User: A tryptophan sits on one strand of the target, the formyl transferase N-terminal domain-containing protein from Rhizobium sp. Root149. How do changes to a nanobody aimed there fare?

The target sequence: MPDHIREQARYCIGYHPSLLPLHPGKIAVAEAIAAGDRVTGGTVYHLTDAMDGGPIAFQDWCFIGKGETPADLWRRALGPMGLELLLKTVDHLAAYGFIPAEEQERV

The starting nanobody, numbered sequentially along its chain: QVQLQESGGGLVQAGGSLRLSCAASGNTFRNYAVGWYRQAPGKEREFVAGILLTRTRYADSVKGRFTISRDNAKNTVYLQMNSLKPEDTAVYYCAATLVGSSSLYWGQGTQVTVSS

Predicted starting complex, target first:
Amino acid sequence: MPDHIREQARYCIGYHPSLLPLHPGKIAVAEAIAAGDRVTGGTVYHLTDAMDGGPIAFQDWCFIGKGETPADLWRRALGPMGLELLLKTVDHLAAYGFIPAEEQERV
Amino acid sequence: QVQLQESGGGLVQAGGSLRLSCAASGNTFRNYAVGWYRQAPGKEREFVAGILLTRTRYADSVKGRFTISRDNAKNTVYLQMNSLKPEDTAVYYCAATLVGSSSLYWGQGTQVTVSS
């Protein structure tokens, strides 16, 4: 077992269904649709005191479908994306002993 | 606004390859999400592949056969299509949108015909 895994066992990570720093907060999916965005995505990030503002571990994206509701978009894309990104995060930690952390750009 | 021009379509035998290009003018592609869509006669336009920065996505029907890539210096996005099948026959459209924008820009399309 790599030494980094033993030292880093206490990561706190979350998944947010937006292309952070865009649309932080609890209604991110609906907010992106209401804003008329044509793309959205999902972000695995490190939890901090800043709401949805911690460093990014992994991020992915998708197109928003014509007329798609927040529930449809979650079910089709953002939910499955979160699972894939979280699994990627766990795999990365197991392989390299750390989770990537890239500071979010200020908006 | 951005204007898009597709090229590289044509007639090819099954199992063959083509490379489509989507060249942008009027603005840089760097921060755009770019997608390839296709529409066969009598069918709705369907998503094929997309790229945002270095992150790519593919429709299940083309995964492993098609590769999308971006050359920011040439302001161009490519779709490398390998192992082509007759069911890939369609007009292929490039579409682009800036992240956070409600605008979606389309090219005029390029015909791809795959003969058996």

Model: Every structure and outcome here is a model's prediction, with nothing measured experimentally. Initially, CDR1 and CDR2 meet the target strand bearing Trp61, while CDR3 lies along target Gly36, Arg38 and Val39. Each mutant is compared with the working design, the best so far.

User: What does A33F do in CDR1?

Model: Predicted binding is greatly improved, making this the working design. Ala33 touches target Trp61 and Phe63; the phenylalanine keeps both and reaches Val39, plausibly filling a hydrophobic space. Binder Arg57 gains a hydrogen bond to Trp61's backbone, although Ser101 loses its backbone bond to target Arg38.

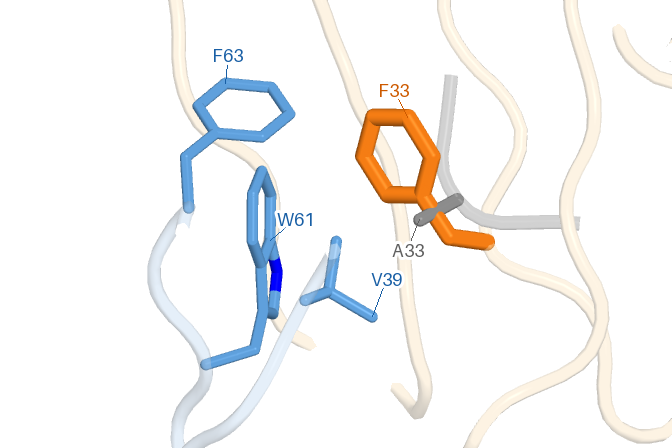
A33F beside Val39, Trp61 and Phe63, with the old side chain gray, the new one orange and target residues blue. In every panel, a dashed line is a polar contact in that particular model; the text counts only contacts that most of the models share.

User: What about N31W+G50A+T97S, spanning the CDRs?

Model: It is inferior by the score and is dropped. Trp31 gains contact with target Pro21 and Glu105, and Ala50 settles against Trp61. However, Ser97 only grazes target Arg38, where threonine packs, and binder Ser102 leaves Gly36. Those CDR3 losses may outweigh the gains.

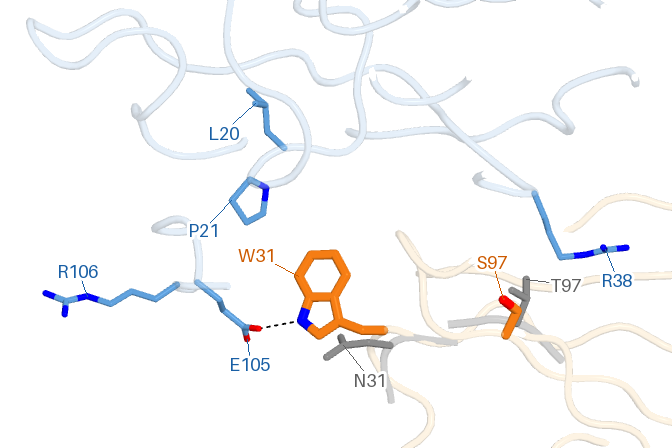
N31W and T97S with target Pro21, Arg38 and Glu105.

User: And V99P+L104M in CDR3?

Model: The pair is predicted to stabilize the complex and is carried forward. Val99 touches target Leu19 and Leu22, whereas proline touches Leu19 and Val39. Methionine, like leucine, rests on target Arg38, though binder Thr97 and Ser102 lose contacts there. Proline may stiffen the loop, but neither change is isolated.

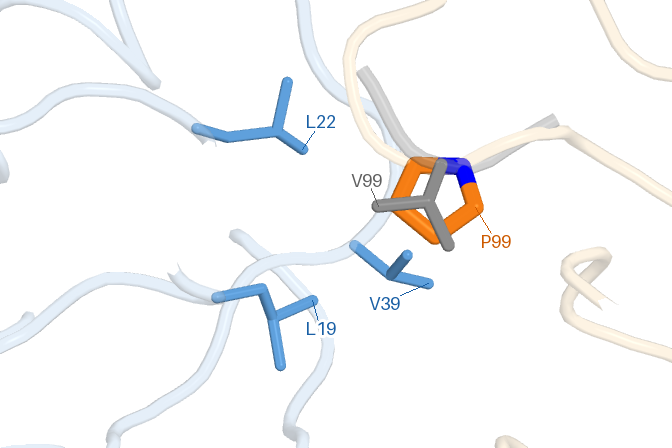
V99P with target Leu19, Leu22 and Val39.

User: How does R55G+M104L fare?

Model: Predicted affinity falls, so the working design stands. Arg55 in CDR2 packs against target Asp60 and Trp61 and forms a salt bridge with Asp60. Glycine retains only the backbone hydrogen bond to Trp61. Leu104 still meets target Arg38, so losing the arginine is the likelier cause.

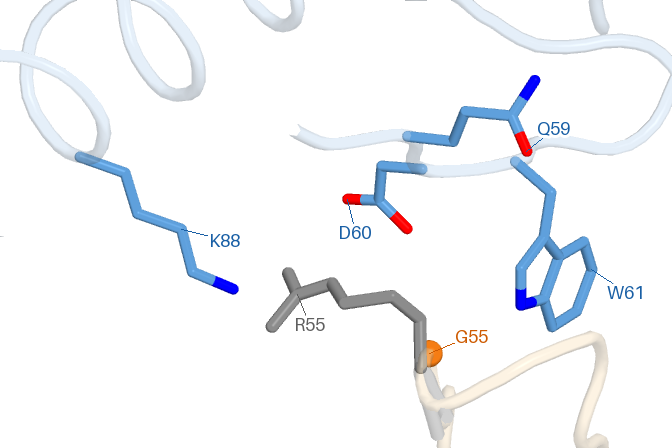
R55G with target Asp60 and Trp61.

User: What happens with G100H in CDR3?

Model: It is computed to be unfavorable. Gly100 only brushes target Leu22 and Asp37. Histidine packs against Leu22, but binder Pro99 loses target Val39, suggesting that a side chain here disturbs the loop.

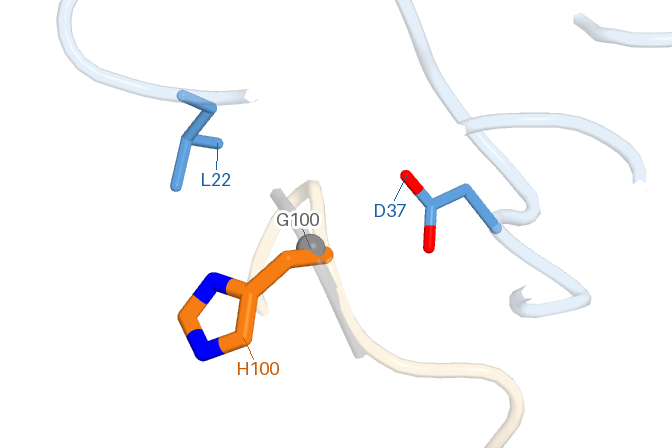
G100H with target Leu22 and Asp37.

User: And R55E+R57W+G100K?

Model: This mutant is far inferior by the score, with no reliable placement on the target. Both CDR2 arginines form salt bridges with target Asp60; the changes remove these and could put a repelling glutamate nearby. Lys100 may also crowd CDR3.

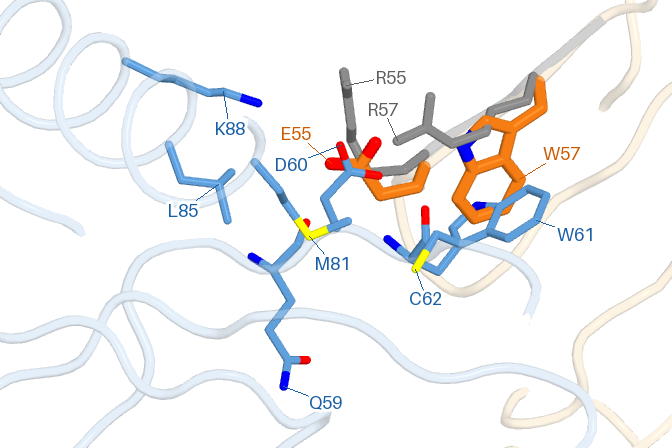
R55E and R57W overlaid on the earlier pose, with target Asp60 and Trp61.

User: What of F33L+I51E+L52N, in CDR1 and CDR2?

Model: Predicted binding is sharply reduced, and no convincing pose emerges. Phe33 lies against target Val39, Trp61 and Phe63, Leu52 touches Trp61, and Ile51 skims it. Smaller or polar replacements probably weaken this hydrophobic cluster, though their separate effects are unknown.

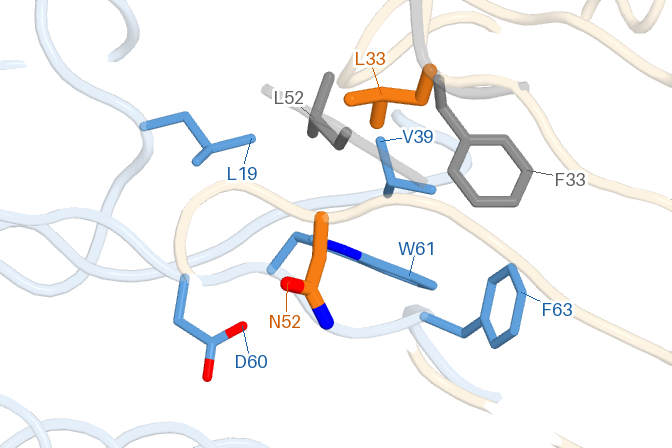
F33L and L52N overlaid on the earlier pose, with target Val39, Trp61 and Phe63.

User: How about R30S+R55G+M104L?

Model: It is predicted to destabilize the complex and is set aside. CDR1 position 30 makes no lasting target contact either way, and Leu104 keeps target Arg38. Gly55 again gives up the salt bridge to target Asp60, which a regained bond from binder Ser102 to Arg38 apparently cannot offset.

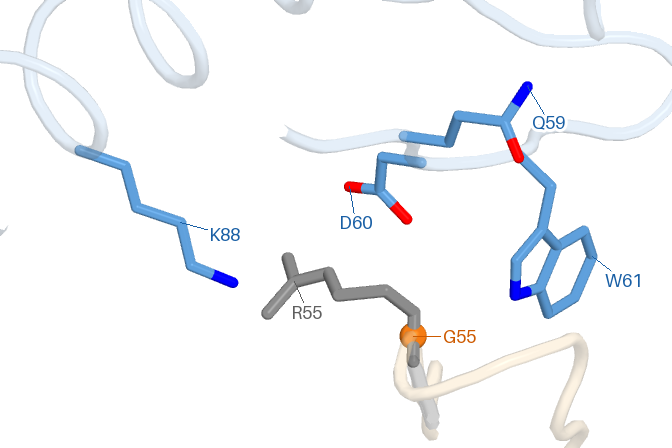
R55G with target Gln59, Asp60 and Trp61.

User: What does F29L+R57F+S103D do across the CDRs?

Model: Predicted affinity rises, and this becomes the working design. Phe57 trades arginine's salt bridge and hydrogen bond for packing against target Leu19, Gln59, Asp60 and Trp61. The nanobody shifts: framework Tyr37 takes over target Phe63 from Phe33 and Phe47, Phe47 meets Trp61, and Leu53 reaches target Pro21. Positions 29 and 103 have little or no target contact, so R57F is the likeliest contributor.

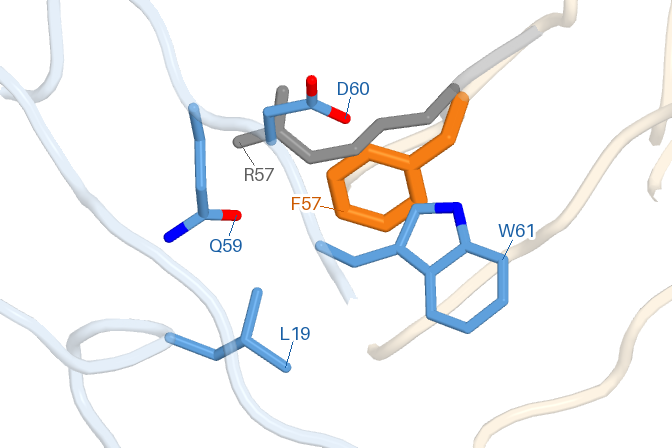
R57F with target Leu19, Gln59, Asp60 and Trp61, the old binder overlaid on the new pose.

User: And L53F+F57L+P99G, in CDR2 and CDR3?

Model: The combination is computed to be strongly unfavorable, with no dependable pose. It alters Leu53 against target Pro21 and Glu105, Phe57 against the Trp61 strand, and Pro99, now against Leu22. Poorer shape matching and a floppier CDR3 could both contribute.

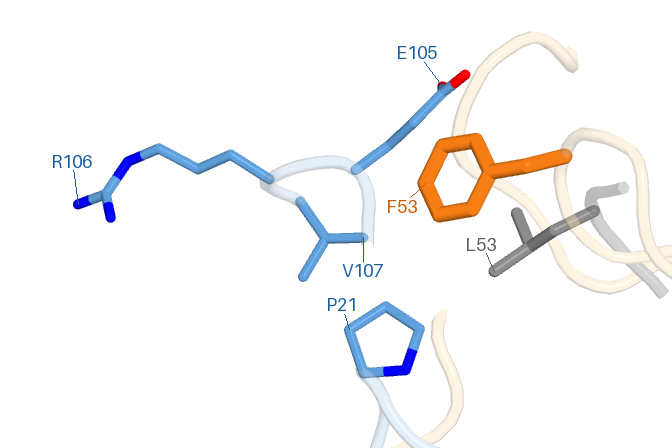
L53F with target Pro21 and Glu105.

User: What about L53E+T54N+S102W?

Model: Predicted affinity falls steeply, and the nanobody's placement becomes uncertain. Glu53 would bring negative charge toward target Glu105. The changes also replace Thr54, which hydrogen-bonds to target Glu102, and put bulk where Ser102 fits against target Gly36. Any of these might be responsible.

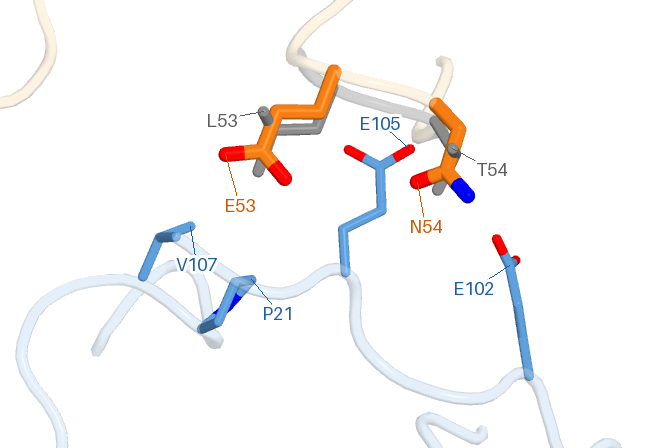
L53E and T54N overlaid on the earlier pose, with target Pro21, Glu102 and Glu105.

User: What does F57L do alone?

Model: Predicted binding is greatly reduced. Leucine touches target Trp61 and Phe63 but gives up Leu19, Gln59 and Asp60. The pose shifts, and binder Tyr37 and Phe47 lose their respective contacts with Phe63 and Trp61. Hydrophobicity alone seems insufficient; phenylalanine's flat shape probably matters.

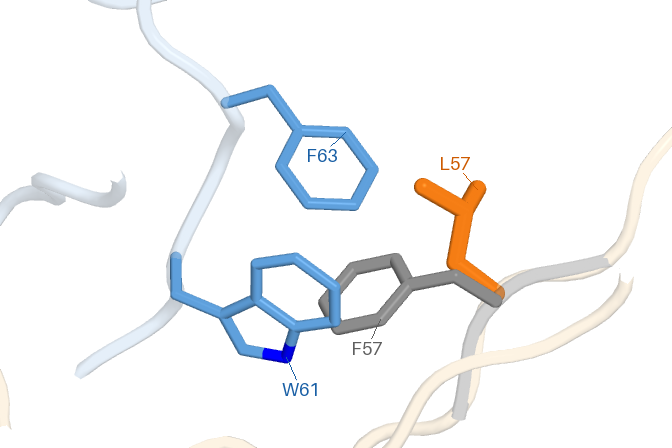
F57L with target Trp61 and Phe63, the old binder overlaid on the new pose.

User: And L53A+T54N+S101Y?

Model: It is predicted to destabilize the complex severely, leaving no trustworthy pose. Alanine shortens the side chain meeting target Pro21, and Thr54, the partner of target Glu102, is again replaced. Tyrosine adds bulk where Ser101 skims the target from Ala35 to Arg38. The effects cannot be separated.

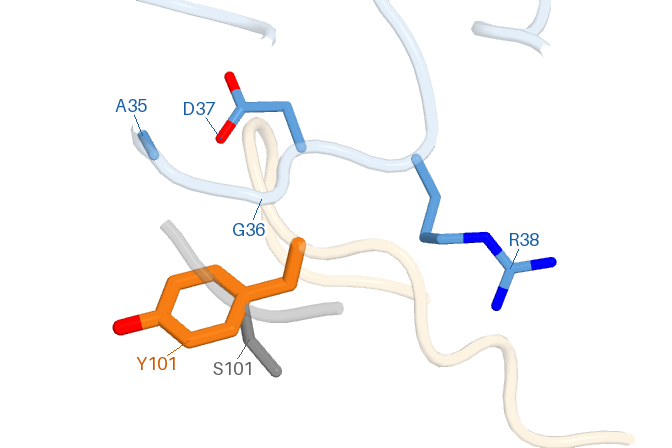
S101Y overlaid on the earlier pose, with target Ala35, Gly36, Asp37 and Arg38.

User: How does S101D fare in CDR3?

Model: It is inferior by the score. Aspartate grazes the same target stretch as serine, so the contacts do not explain the result. Repulsion from target Asp37 is one possibility.

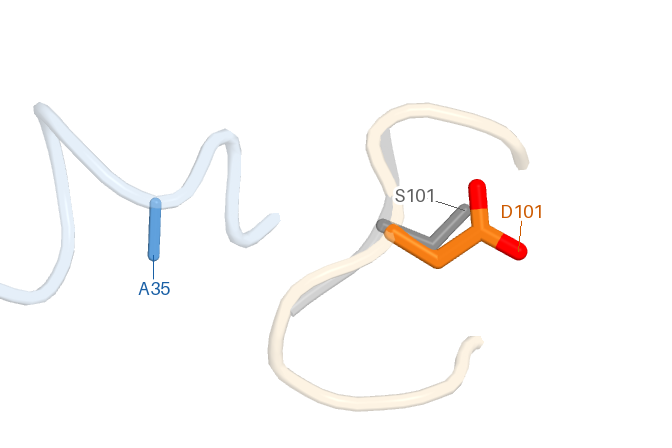
S101D with target Ala35.

User: What about restoring the starting residues with F33A+F57R?

Model: That is computed to be highly unfavorable. In a shifted pose, Arg57 forms salt bridges with target Asp60 and Glu84, while Ala33 touches Trp61 and Phe63 but misses Val39. Binder Leu53 loses target Pro21, and Thr54 loses Glu105. Charge pairing apparently cannot replace the rings' packing.

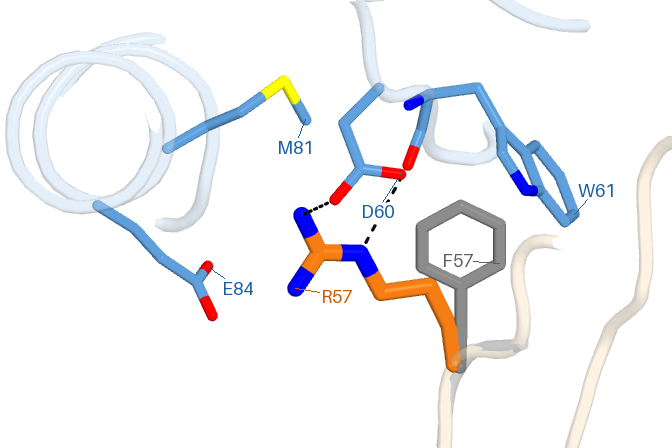
F57R with target Asp60, Trp61 and Glu84, the old binder overlaid on the new pose.

User: And L53N in CDR2?

Model: Predicted affinity falls sharply. Asparagine keeps target Glu105 but loses Pro21, and neighboring Thr54 stops packing against Glu105. Leucine's nonpolar side chain probably suits the proline ring and helps seat the loop.

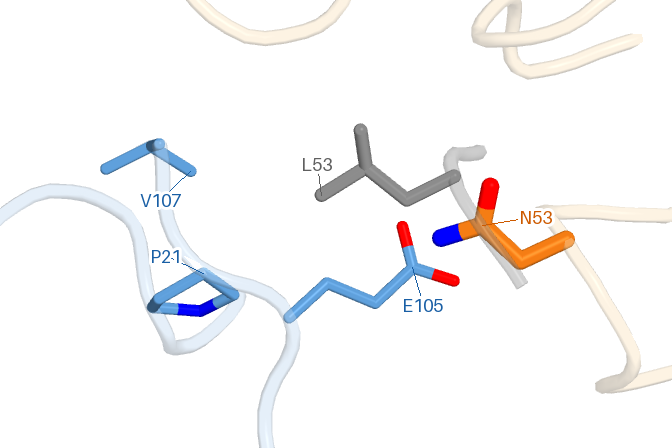
L53N with target Pro21, Glu105 and Val107.

User: Which design is best overall?

Model: The one carrying F29L+A33F+R57F+V99P+S103D+L104M, which is far superior to the start by the score and has a confidently predicted interface.

Its sequence is: QVQLQESGGGLVQAGGSLRLSCAASGNTLRNYFVGWYRQAPGKEREFVAGILLTRTFYADSVKGRFTISRDNAKNTVYLQMNSLKPEDTAVYYCAATLPGSSDMYWGQGTQVTVSS

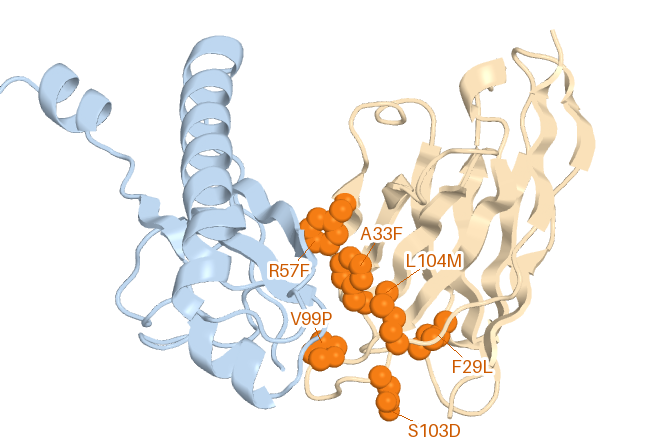
The final complex, with the target pale blue, the binder pale orange and side chains differing from the start as orange spheres.

User: What does this target want from a binder?

Model: The predictions favor hydrophobic packing around target Trp61, from binder Phe33 and Phe57, supported by framework Tyr37 and Phe47. In CDR2, they favor Leu53 against target Pro21, and the final model pairs Thr54 and Arg55 with target Glu102. In CDR3, Pro99 meets target Leu22, Thr97 and Met104 rest on Arg38, and small residues at 100 to 102 follow the target's loop.

They argue against shrinking either phenylalanine, making position 53 polar, and placing histidine at 100 or aspartate at 101. Removing Arg55 or enlarging Ser101 or Ser102 also looks risky, though that evidence comes only from combined changes.